The starting design was an 83-residue minibinder modelled against a bacterial 2-amino-4-hydroxy-6-hydroxymethyldihydropteridine diphosphokinase, an enzyme of folate synthesis.

Target sequence: MKSSAIARMIEHAYIGFGTNLGDRWENYNKAVDLLTRQFALLRIARVVESKPVDGVAGGNFLNTVFECRRIENCFMFLRQLQAIELSVGGTTDKHGNARTCDLDILLWGNEIIDTPDLHVPHPRMHLRDFYLIPLCELIPDSVHPVSGKTFKQLLDEIRLISVIGPATQ

Starting binder sequence: MEVRKQFRNGRLFVTVIQDGRRIEFPVRPGEDLEDLDERLEGFDDDPDVNIRQENPERPEGYSPDFLRRLSDYIRDYLRGLLR

Predicted structure:
Amino acid sequence: MKSSAIARMIEHAYIGFGTNLGDRWENYNKAVDLLTRQFALLRIARVVESKPVDGVAGGNFLNTVFECRRIENCFMFLRQLQAIELSVGGTTDKHGNARTCDLDILLWGNEIIDTPDLHVPHPRMHLRDFYLIPLCELIPDSVHPVSGKTFKQLLDEIRLISVIGPATQ
Amino acid sequence: MEVRKQFRNGRLFVTVIQDGRRIEFPVRPGEDLEDLDERLEGFDDDPDVNIRQENPERPEGYSPDFLRRLSDYIRDYLRGLLR
Repeated sequence: MKSSAIARMIEHAYIGFGTNLGDRWENYNKAVDLLTRQFALLRIARVVESKPVDGVAGGNFLNTVFECRRIENCFMFLRQLQAIELSVGGTTDKHGNARTCDLDILLWGNEIIDTPDLHVPHPRMHLRDFYLIPLCELIPDSVHPVSGKTFKQLLDEIRLISVIGPATQ
Repeated sequence: MEVRKQFRNGRLFVTVIQDGRRIEFPVRPGEDLEDLDERLEGFDDDPDVNIRQENPERPEGYSPDFLRRLSDYIRDYLRGLLR
């Protein structure tokens, strides 16, 4: 077997970010500040712009992927991300309103978690170019723990194109 | 290859840009420079690394010596001089 064919192991947590309401870059900057204060934030992929799906109010999304060192417990990580979403999303109503900040756990190392409250890898990440494009800037040659395909291969298989290009401030 | 350093909310952020690829990462005060390897991984070696500090006001905790060593480390790494 050629050494170049060895798939890279996934060591870290990968968080998908999205925002399409309010001041999108302000929301991004707030999320980055909070993630940096609470976690060992390692890398931030390039921000892309994508079209919303299914009638979401507001305009196009800003999307990226954050790479963070894992903490001991993925469910605690989820709760902390949910608190960040609420902090960025505003102060008037935390439930049922339009979302200004979505933080999705895409990957937790190579772990597969399938509980009523948490699904990792994110069950639809393989369908979402707005996650795969930034993720491929970080770990293109790593292998999705369920499908066994590299993230580059998964991106090549995308049929529904939402990303319209890099986002500029 | 372009490298930008910027302080935001009292923390240093480094952006590396090469051929359209753009990665950004925070750097803690006094961080062990070898911990940057994971963040700098994947860029092609480039003998022409241009490092620029976007804002000169330095927050407490980031000594001038640390910032100098950081820039030197990043430059050496991206030039392919570190293993």

The binder laid its third strand alongside a target strand, pairing the backbone of its Glu24 with that of target Ile44. Nearby, binder Arg11, Phe13 and Pro26 rested against a target helix bearing Val32 and Thr36. The binder's first helix supplied Glu38 and Glu41, which formed salt bridges with target Arg69 and Arg8, respectively. Every structure and binding effect described here was computed, not measured.

## Variant 1: position 28

Arg28Glu left predicted binding essentially unchanged, and the starting sequence remained the working design. In its binder loop, Arg28 had hydrogen-bonded to the backbone of target Phe39, whereas glutamate only grazed target Thr36. Losing that bond and reversing the charge cost little, suggesting that this position was peripheral.

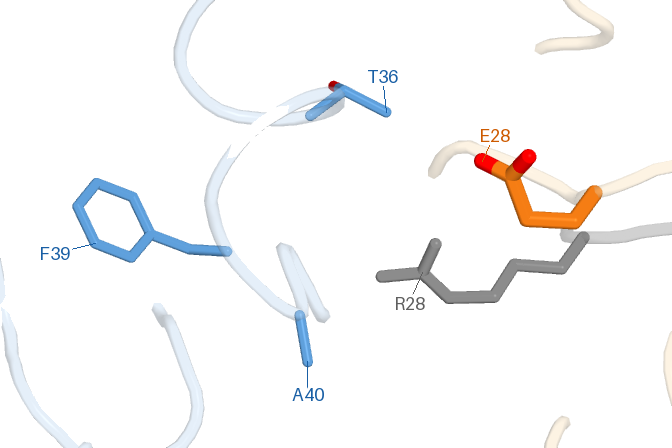
Arg28Glu near target Thr36, Phe39 and Ala40, with the old side chain gray, the new one orange and target residues blue. Throughout, dashed lines are the polar contacts of just the one model drawn; some don't hold up in repeat predictions, and the text doesn't count them.

## Variant 2: position 25

With Phe25Leu, predicted binding was stronger, and this variant became the working design. Both side chains, on the binder's third strand, made only slight contact with target Leu42 and Arg43. Elsewhere, binder Arg39 gained a hydrogen bond to the backbone of target Leu42, while binder Glu38 lost its salt bridge with target Arg69. The smaller hydrophobic residue may have let its neighbors settle differently, but the contacts offered no clear explanation.

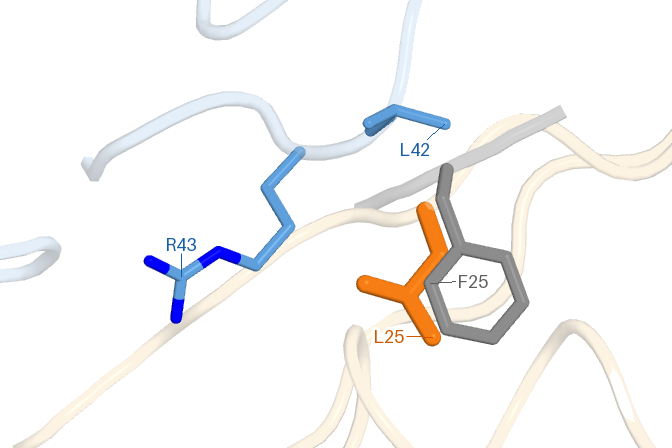
Phe25Leu beside target Leu42 and Arg43.

## Variant 3: positions 22, 35 and 44

The combination of Arg22Gln, Asp35Glu and Asp44Glu was computed to be highly unfavorable and was dropped. No reliable binding arrangement emerged. Binder Arg22, on the third strand, had lain against target Arg46, while Asp35 in the first helix and Asp44 in a loop had lacked persistent target contacts. These modest roles did not account for so large a loss, and no single mutation could be blamed.

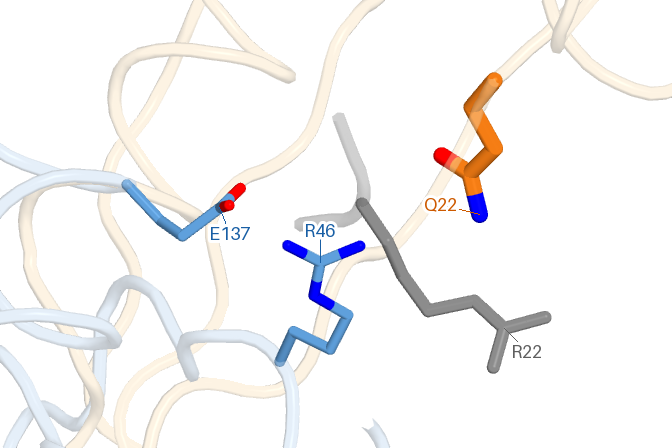
Arg22Gln overlaid on the earlier pose, with target Arg46 and Glu137.

## Variant 4: positions 21, 22 and 25

Arg21Gln, Arg22Ser and Leu25Ser together made predicted binding much weaker, so the working design stayed as it was. Binder Arg21 had hydrogen-bonded to the backbone of target Glu137, despite lying near the like charge of target Arg43, and binder Arg22 had contacted target Arg46. The variant could not be placed with confidence. Shortening these side chains and replacing hydrophobic Leu25 with a small polar residue may have undermined the pairing strand.

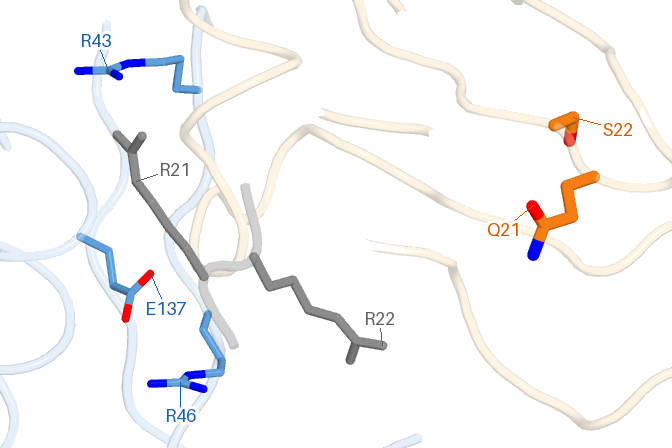
Arg22Ser and Arg21Gln superimposed on the earlier pose, near target Arg43, Arg46 and Glu137.

## Variant 5: positions 24, 26 and 39

Predicted binding fell sharply with Glu24His, Pro26Leu and Arg39Tyr, and none was kept. Besides pairing with the target strand, binder Glu24 had hydrogen-bonded to target Tyr28. Binder Pro26 had nestled against target Thr36 and Leu41, and binder Arg39 against target Leu42 and Arg43. Bulkier or differently shaped side chains may have fitted poorly here, although the variant gave no dependable pose in which to check.

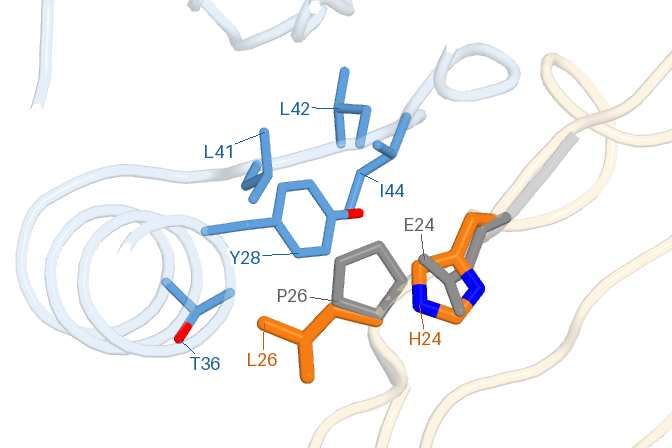
Pro26Leu and Glu24His overlaid on the earlier pose, with target Tyr28, Thr36, Leu41, Leu42 and Ile44.

## Variant 6: position 13

Phe13Leu was computed to be strongly unfavorable and was discarded. From the binder's second strand, the phenylalanine ring had reached a hydrophobic patch formed by target Val32 and Ile44. Leucine made no lasting target contact, and binder Pro26 also lost its packing against target Thr36. The return of the salt bridge between binder Glu38 and target Arg69 did not compensate. Hydrophobicity alone was apparently insufficient, and the ring's reach and broad face probably mattered.

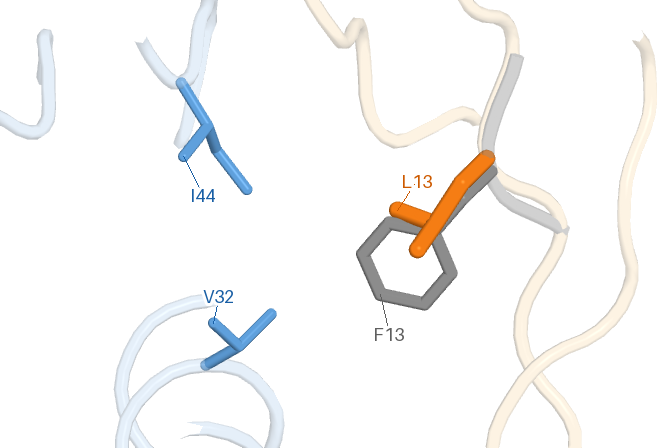
Phe13Leu next to target Val32 and Ile44.

## Variant 7: positions 11, 21 and 24

For Arg11Lys, Arg21His and Glu24Ala, predicted binding was far weaker, and the working design was retained. The modelled placement became uncertain. All of the original binder side chains had offered hydrogen bonds: Arg11 to target Thr36, Arg21 to the backbone of target Glu137, and Glu24 to target Tyr28. Alanine can still pair through its backbone but has no polar side chain, and lysine and histidine lack arginine's geometry. Any of these losses could have contributed.

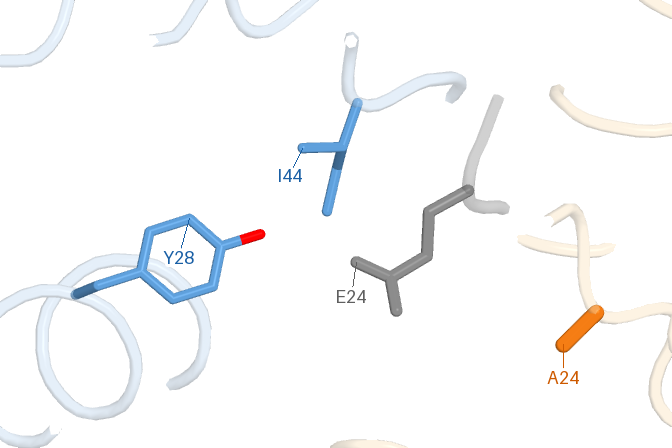
Glu24Ala laid onto the earlier pose, beside target Tyr28 and Ile44.

## Variant 8: positions 39, 41 and 44

Arg39Met, Glu41Gly and Asp44Glu gave stronger predicted binding, and all three entered the working design. In the binder's first helix, Met39 gave up arginine's hydrogen bond and its contact with target Arg43 but still packed against target Leu42. A neutral, hydrophobic side chain plausibly suited a leucine flanked by positive charge. Binder Gly41, like the glutamate in the preceding working design, only brushed target Arg8, and position 44 still had no steady partner.

Farther away, binder Asn9 met target Asn29, and binder Arg11 gained a salt bridge with target Asp33 while also approaching the like charge of target Arg37. Binder Ile23 lost contact with target Glu137. The benefit could not be assigned to any one mutation.

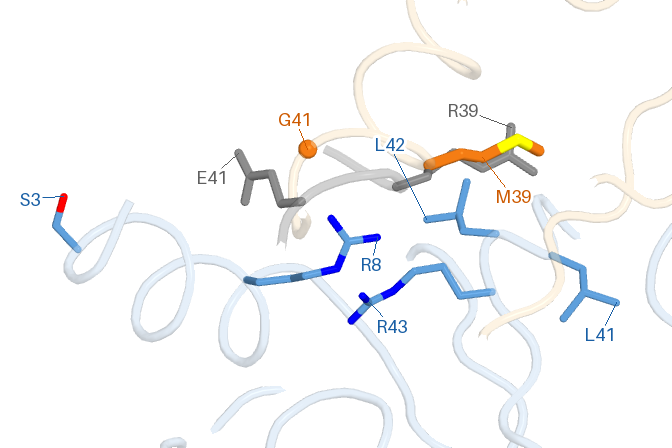
Arg39Met and Glu41Gly with target Ser3, Arg8, Leu41, Leu42 and Arg43.

## Variant 9: position 11

Arg11Asn greatly weakened predicted binding and was not adopted. Arginine had extended from the binder's second strand to form the salt bridge with target Asp33 and to both hydrogen-bond and pack with target Thr36. Short, neutral asparagine scarcely reached Asp33. Binder Asn9 and Pro26 also lost their contacts with target Asn29 and Thr36, respectively, although binder Arg28 now touched Thr36. The long, charged side chain seemed to anchor this whole side of the interface.

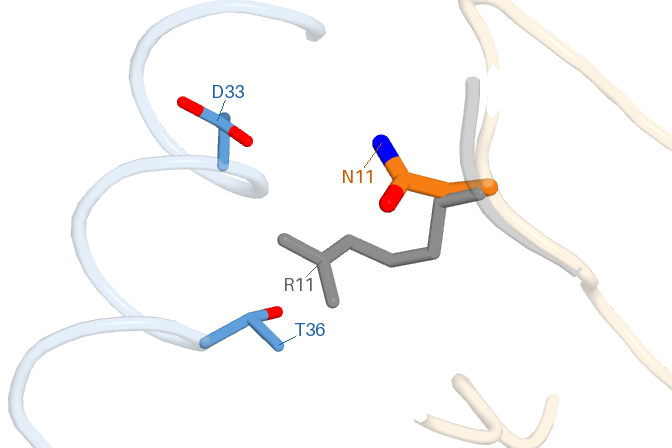
Arg11Asn near target Asp33 and Thr36.

## Variant 10: positions 23, 39 and 45

Introducing Ile23His, Met39Leu and Asp45Ile was computed to be very unfavorable, and the variant was set aside without a credible pose. Binder Ile23 had packed against target Arg43 and Leu138, and binder Met39 against target Leu42, while Asp45 in the binder loop had no consistent partner. A polar ring at position 23 or a branched side chain at 39 may have disturbed that packing, but their effects were not separated.

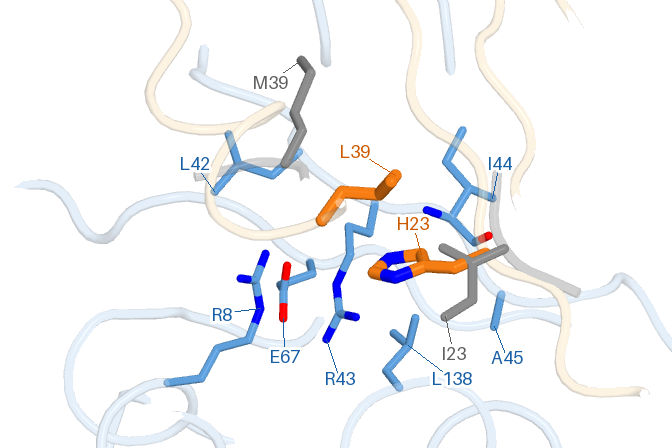
Ile23His and Met39Leu overlaid on the earlier pose, among target Arg8, Leu42, Arg43, Ile44, Ala45, Glu67 and Leu138.

## Variant 11: position 19

Predicted binding was about the same with Asp19Asn, so the working design kept its aspartate. Neither residue engaged the target steadily from this binder loop, which probably explained why removing the charge made little difference.

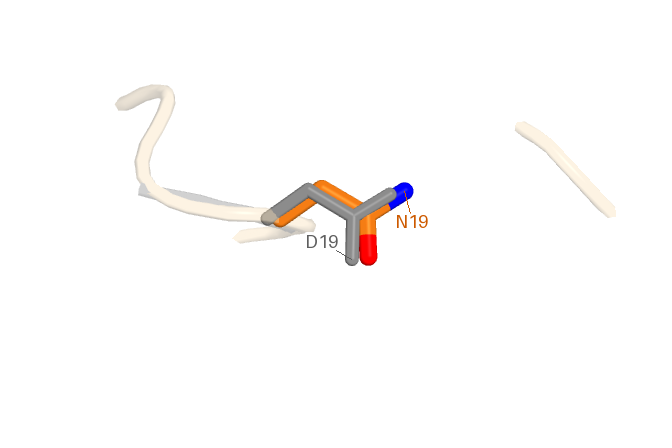
Asp19Asn, with no target residue close enough to be drawn.

## Variant 12: position 38

Glu38Asp was computed to be roughly neutral and was not carried forward. In the working design, this helical glutamate formed a salt bridge with target Arg69, hydrogen-bonded to target His12, packed against His12 and Leu42 there, and made a backbone hydrogen bond with target Arg8. Aspartate preserved all of this and added a salt bridge with Arg8, while binder Phe43 came to rest on target Arg43. Either acid appeared to suit this basic patch, and the extra contacts brought no clear gain.

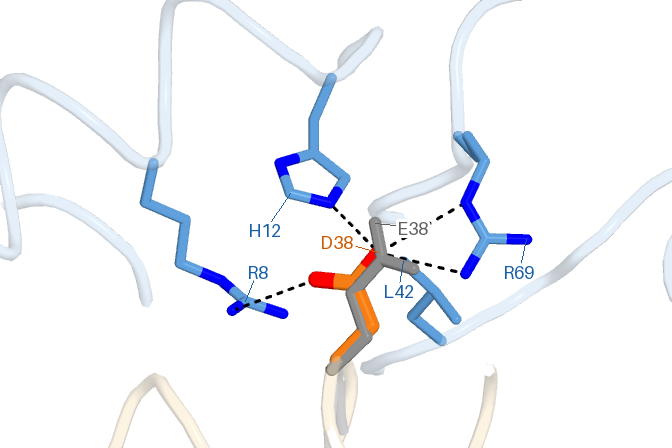
Glu38Asp with target Arg8, His12, Leu42 and Arg69.

## Variant 13: positions 26, 38 and 39

Much weaker predicted binding followed Pro26Ala, Glu38Leu and Met39Leu, which were all discarded. The binder no longer had a well-defined placement. Its Pro26 had fitted against target Thr36, Leu41 and Ile44, a surface that alanine would cover less fully. Leucine at position 38 could not reproduce the acid's bonds to target His12 and Arg69, and at 39 it altered the shape facing target Leu42. Each was a plausible contributor.

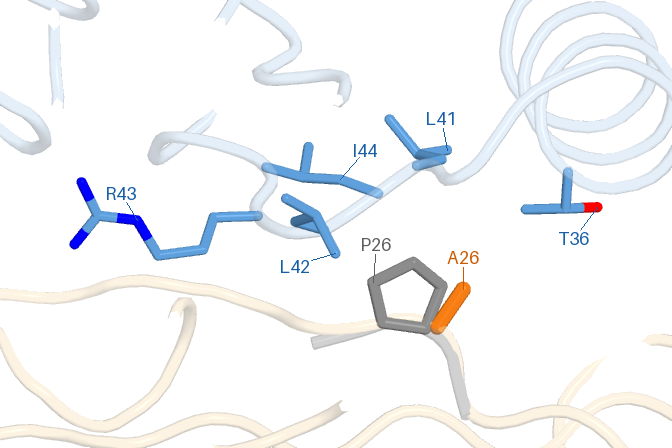
Pro26Ala superimposed on the earlier pose, with target Thr36, Leu41, Leu42, Arg43 and Ile44.

## Variant 14: positions 22, 31 and 81

Arg22Gln, Glu31Val and Leu81Lys were computed to be favorable together and were taken into the working design. Binder Gln22 kept arginine's backbone pairing and packing with target Arg46, as well as its backbone hydrogen bond to target Glu137, without placing a positive charge beside Arg46. Binder loop positions 31 and 81 had no regular target contact before or after. Elsewhere, binder Phe43 packed against target Arg43, and binder Arg11 was no longer close to target Arg37.

Reduced repulsion was a reasonable but unproven explanation. Arg22Gln had also been part of the unfavorable third variant, so its effect either depended on context or had been outweighed there.

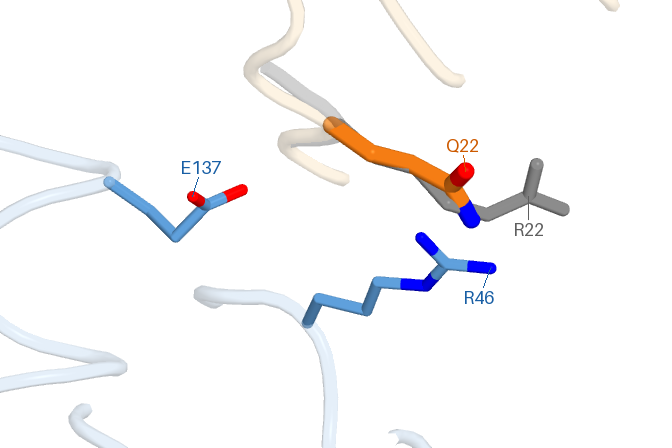
Arg22Gln beside target Arg46 and Glu137.

## Variant 15: positions 26, 44 and 45

With Pro26Glu, Glu44Asp and Asp45Gln, predicted binding was substantially weaker, and the working design stood. The binder adopted a different pose, in which its Glu26 paired backbones and packed with target Ile161, away from proline's site at target Thr36, Leu41 and Ile44. Binder Asp45 had formed a salt bridge with target Lys2, which binder Glu44 had lightly touched, and neither replacement held a target contact. Putting a charge on a largely hydrophobic surface while removing that salt bridge may have disfavored the original pose.

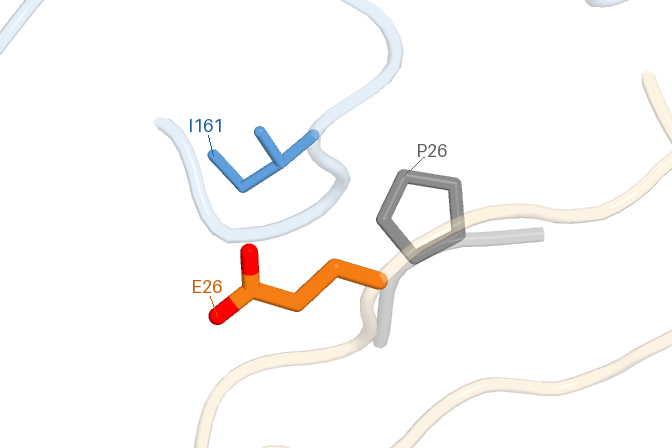
Pro26Glu near target Ile161, with the old binder laid onto the new pose.

## Variant 16: positions 11, 24 and 38

Arg11Lys, Glu24Arg and Glu38Gln were computed to be markedly unfavorable and were rejected. No trustworthy pose was found. Lysine retained the charge at binder position 11 but may not have matched arginine's hold on target Asp33 and Thr36. Position 24, which paired with target Ile44, became positive beside an arginine-rich strand. Neutralizing binder Glu38 would have eased repulsion from target Glu11 but forfeited the salt bridge with target Arg69. The individual costs remained unresolved.

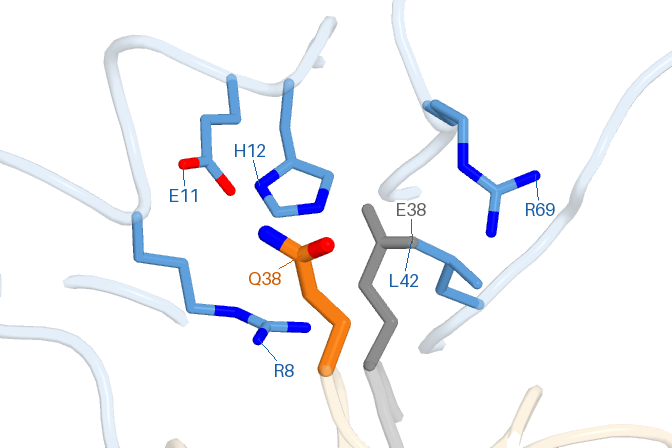
Glu38Gln overlaid on the earlier pose, with target Arg8, Glu11, His12, Leu42 and Arg69.

## The resulting design

The best design overall was variant 14, carrying Arg22Gln, Phe25Leu, Glu31Val, Arg39Met, Glu41Gly, Asp44Glu and Leu81Lys. Its predicted binding was far stronger than that of the starting design, and its interface was modelled with confidence.

Final binder sequence: MEVRKQFRNGRLFVTVIQDGRQIELPVRPGVDLEDLDEMLGGFEDDPDVNIRQENPERPEGYSPDFLRRLSDYIRDYLRGKLR

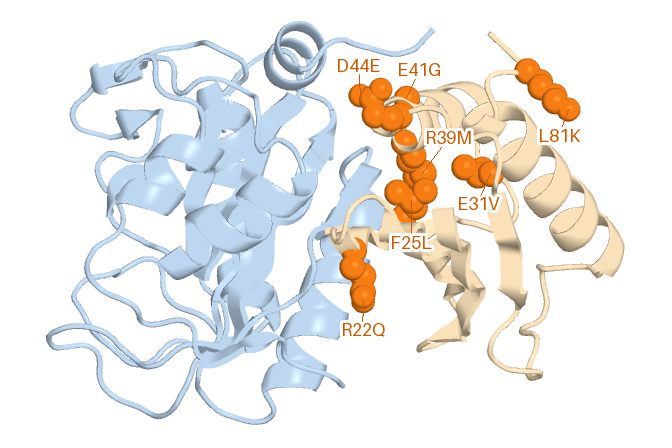
The final complex, with the target pale blue, the binder pale orange and side chains that differ from the start shown as orange spheres.

## What the predictions favored

The predictions favored a binder strand whose positions 22 and 24 paired with the backbone of target Arg46 and Ile44. The clearest side-chain preferences, each tested by a single mutation, were an aromatic ring at binder position 13 against target Val32 and a long, positive arginine at 11 for target Asp33 and Thr36. Leucine was preferred to phenylalanine at 25, and either acid served at 38, facing target His12 and Arg69.

Less certain, because they came from combined mutations, were binder Ile23 against target Leu138, compact Pro26 against target Thr36, Leu41 and Ile44, and Asp45 near target Lys2. The same applied to neutral Gln22 and Met39 in place of arginines near the target's own arginines. Binder positions 19 and 28 tolerated the charge changes tried. The predictions argued against shrinking the anchors at 11 and 13 and, more tentatively, against removing the acid at 38 or replacing the packing residues at 23 and 26.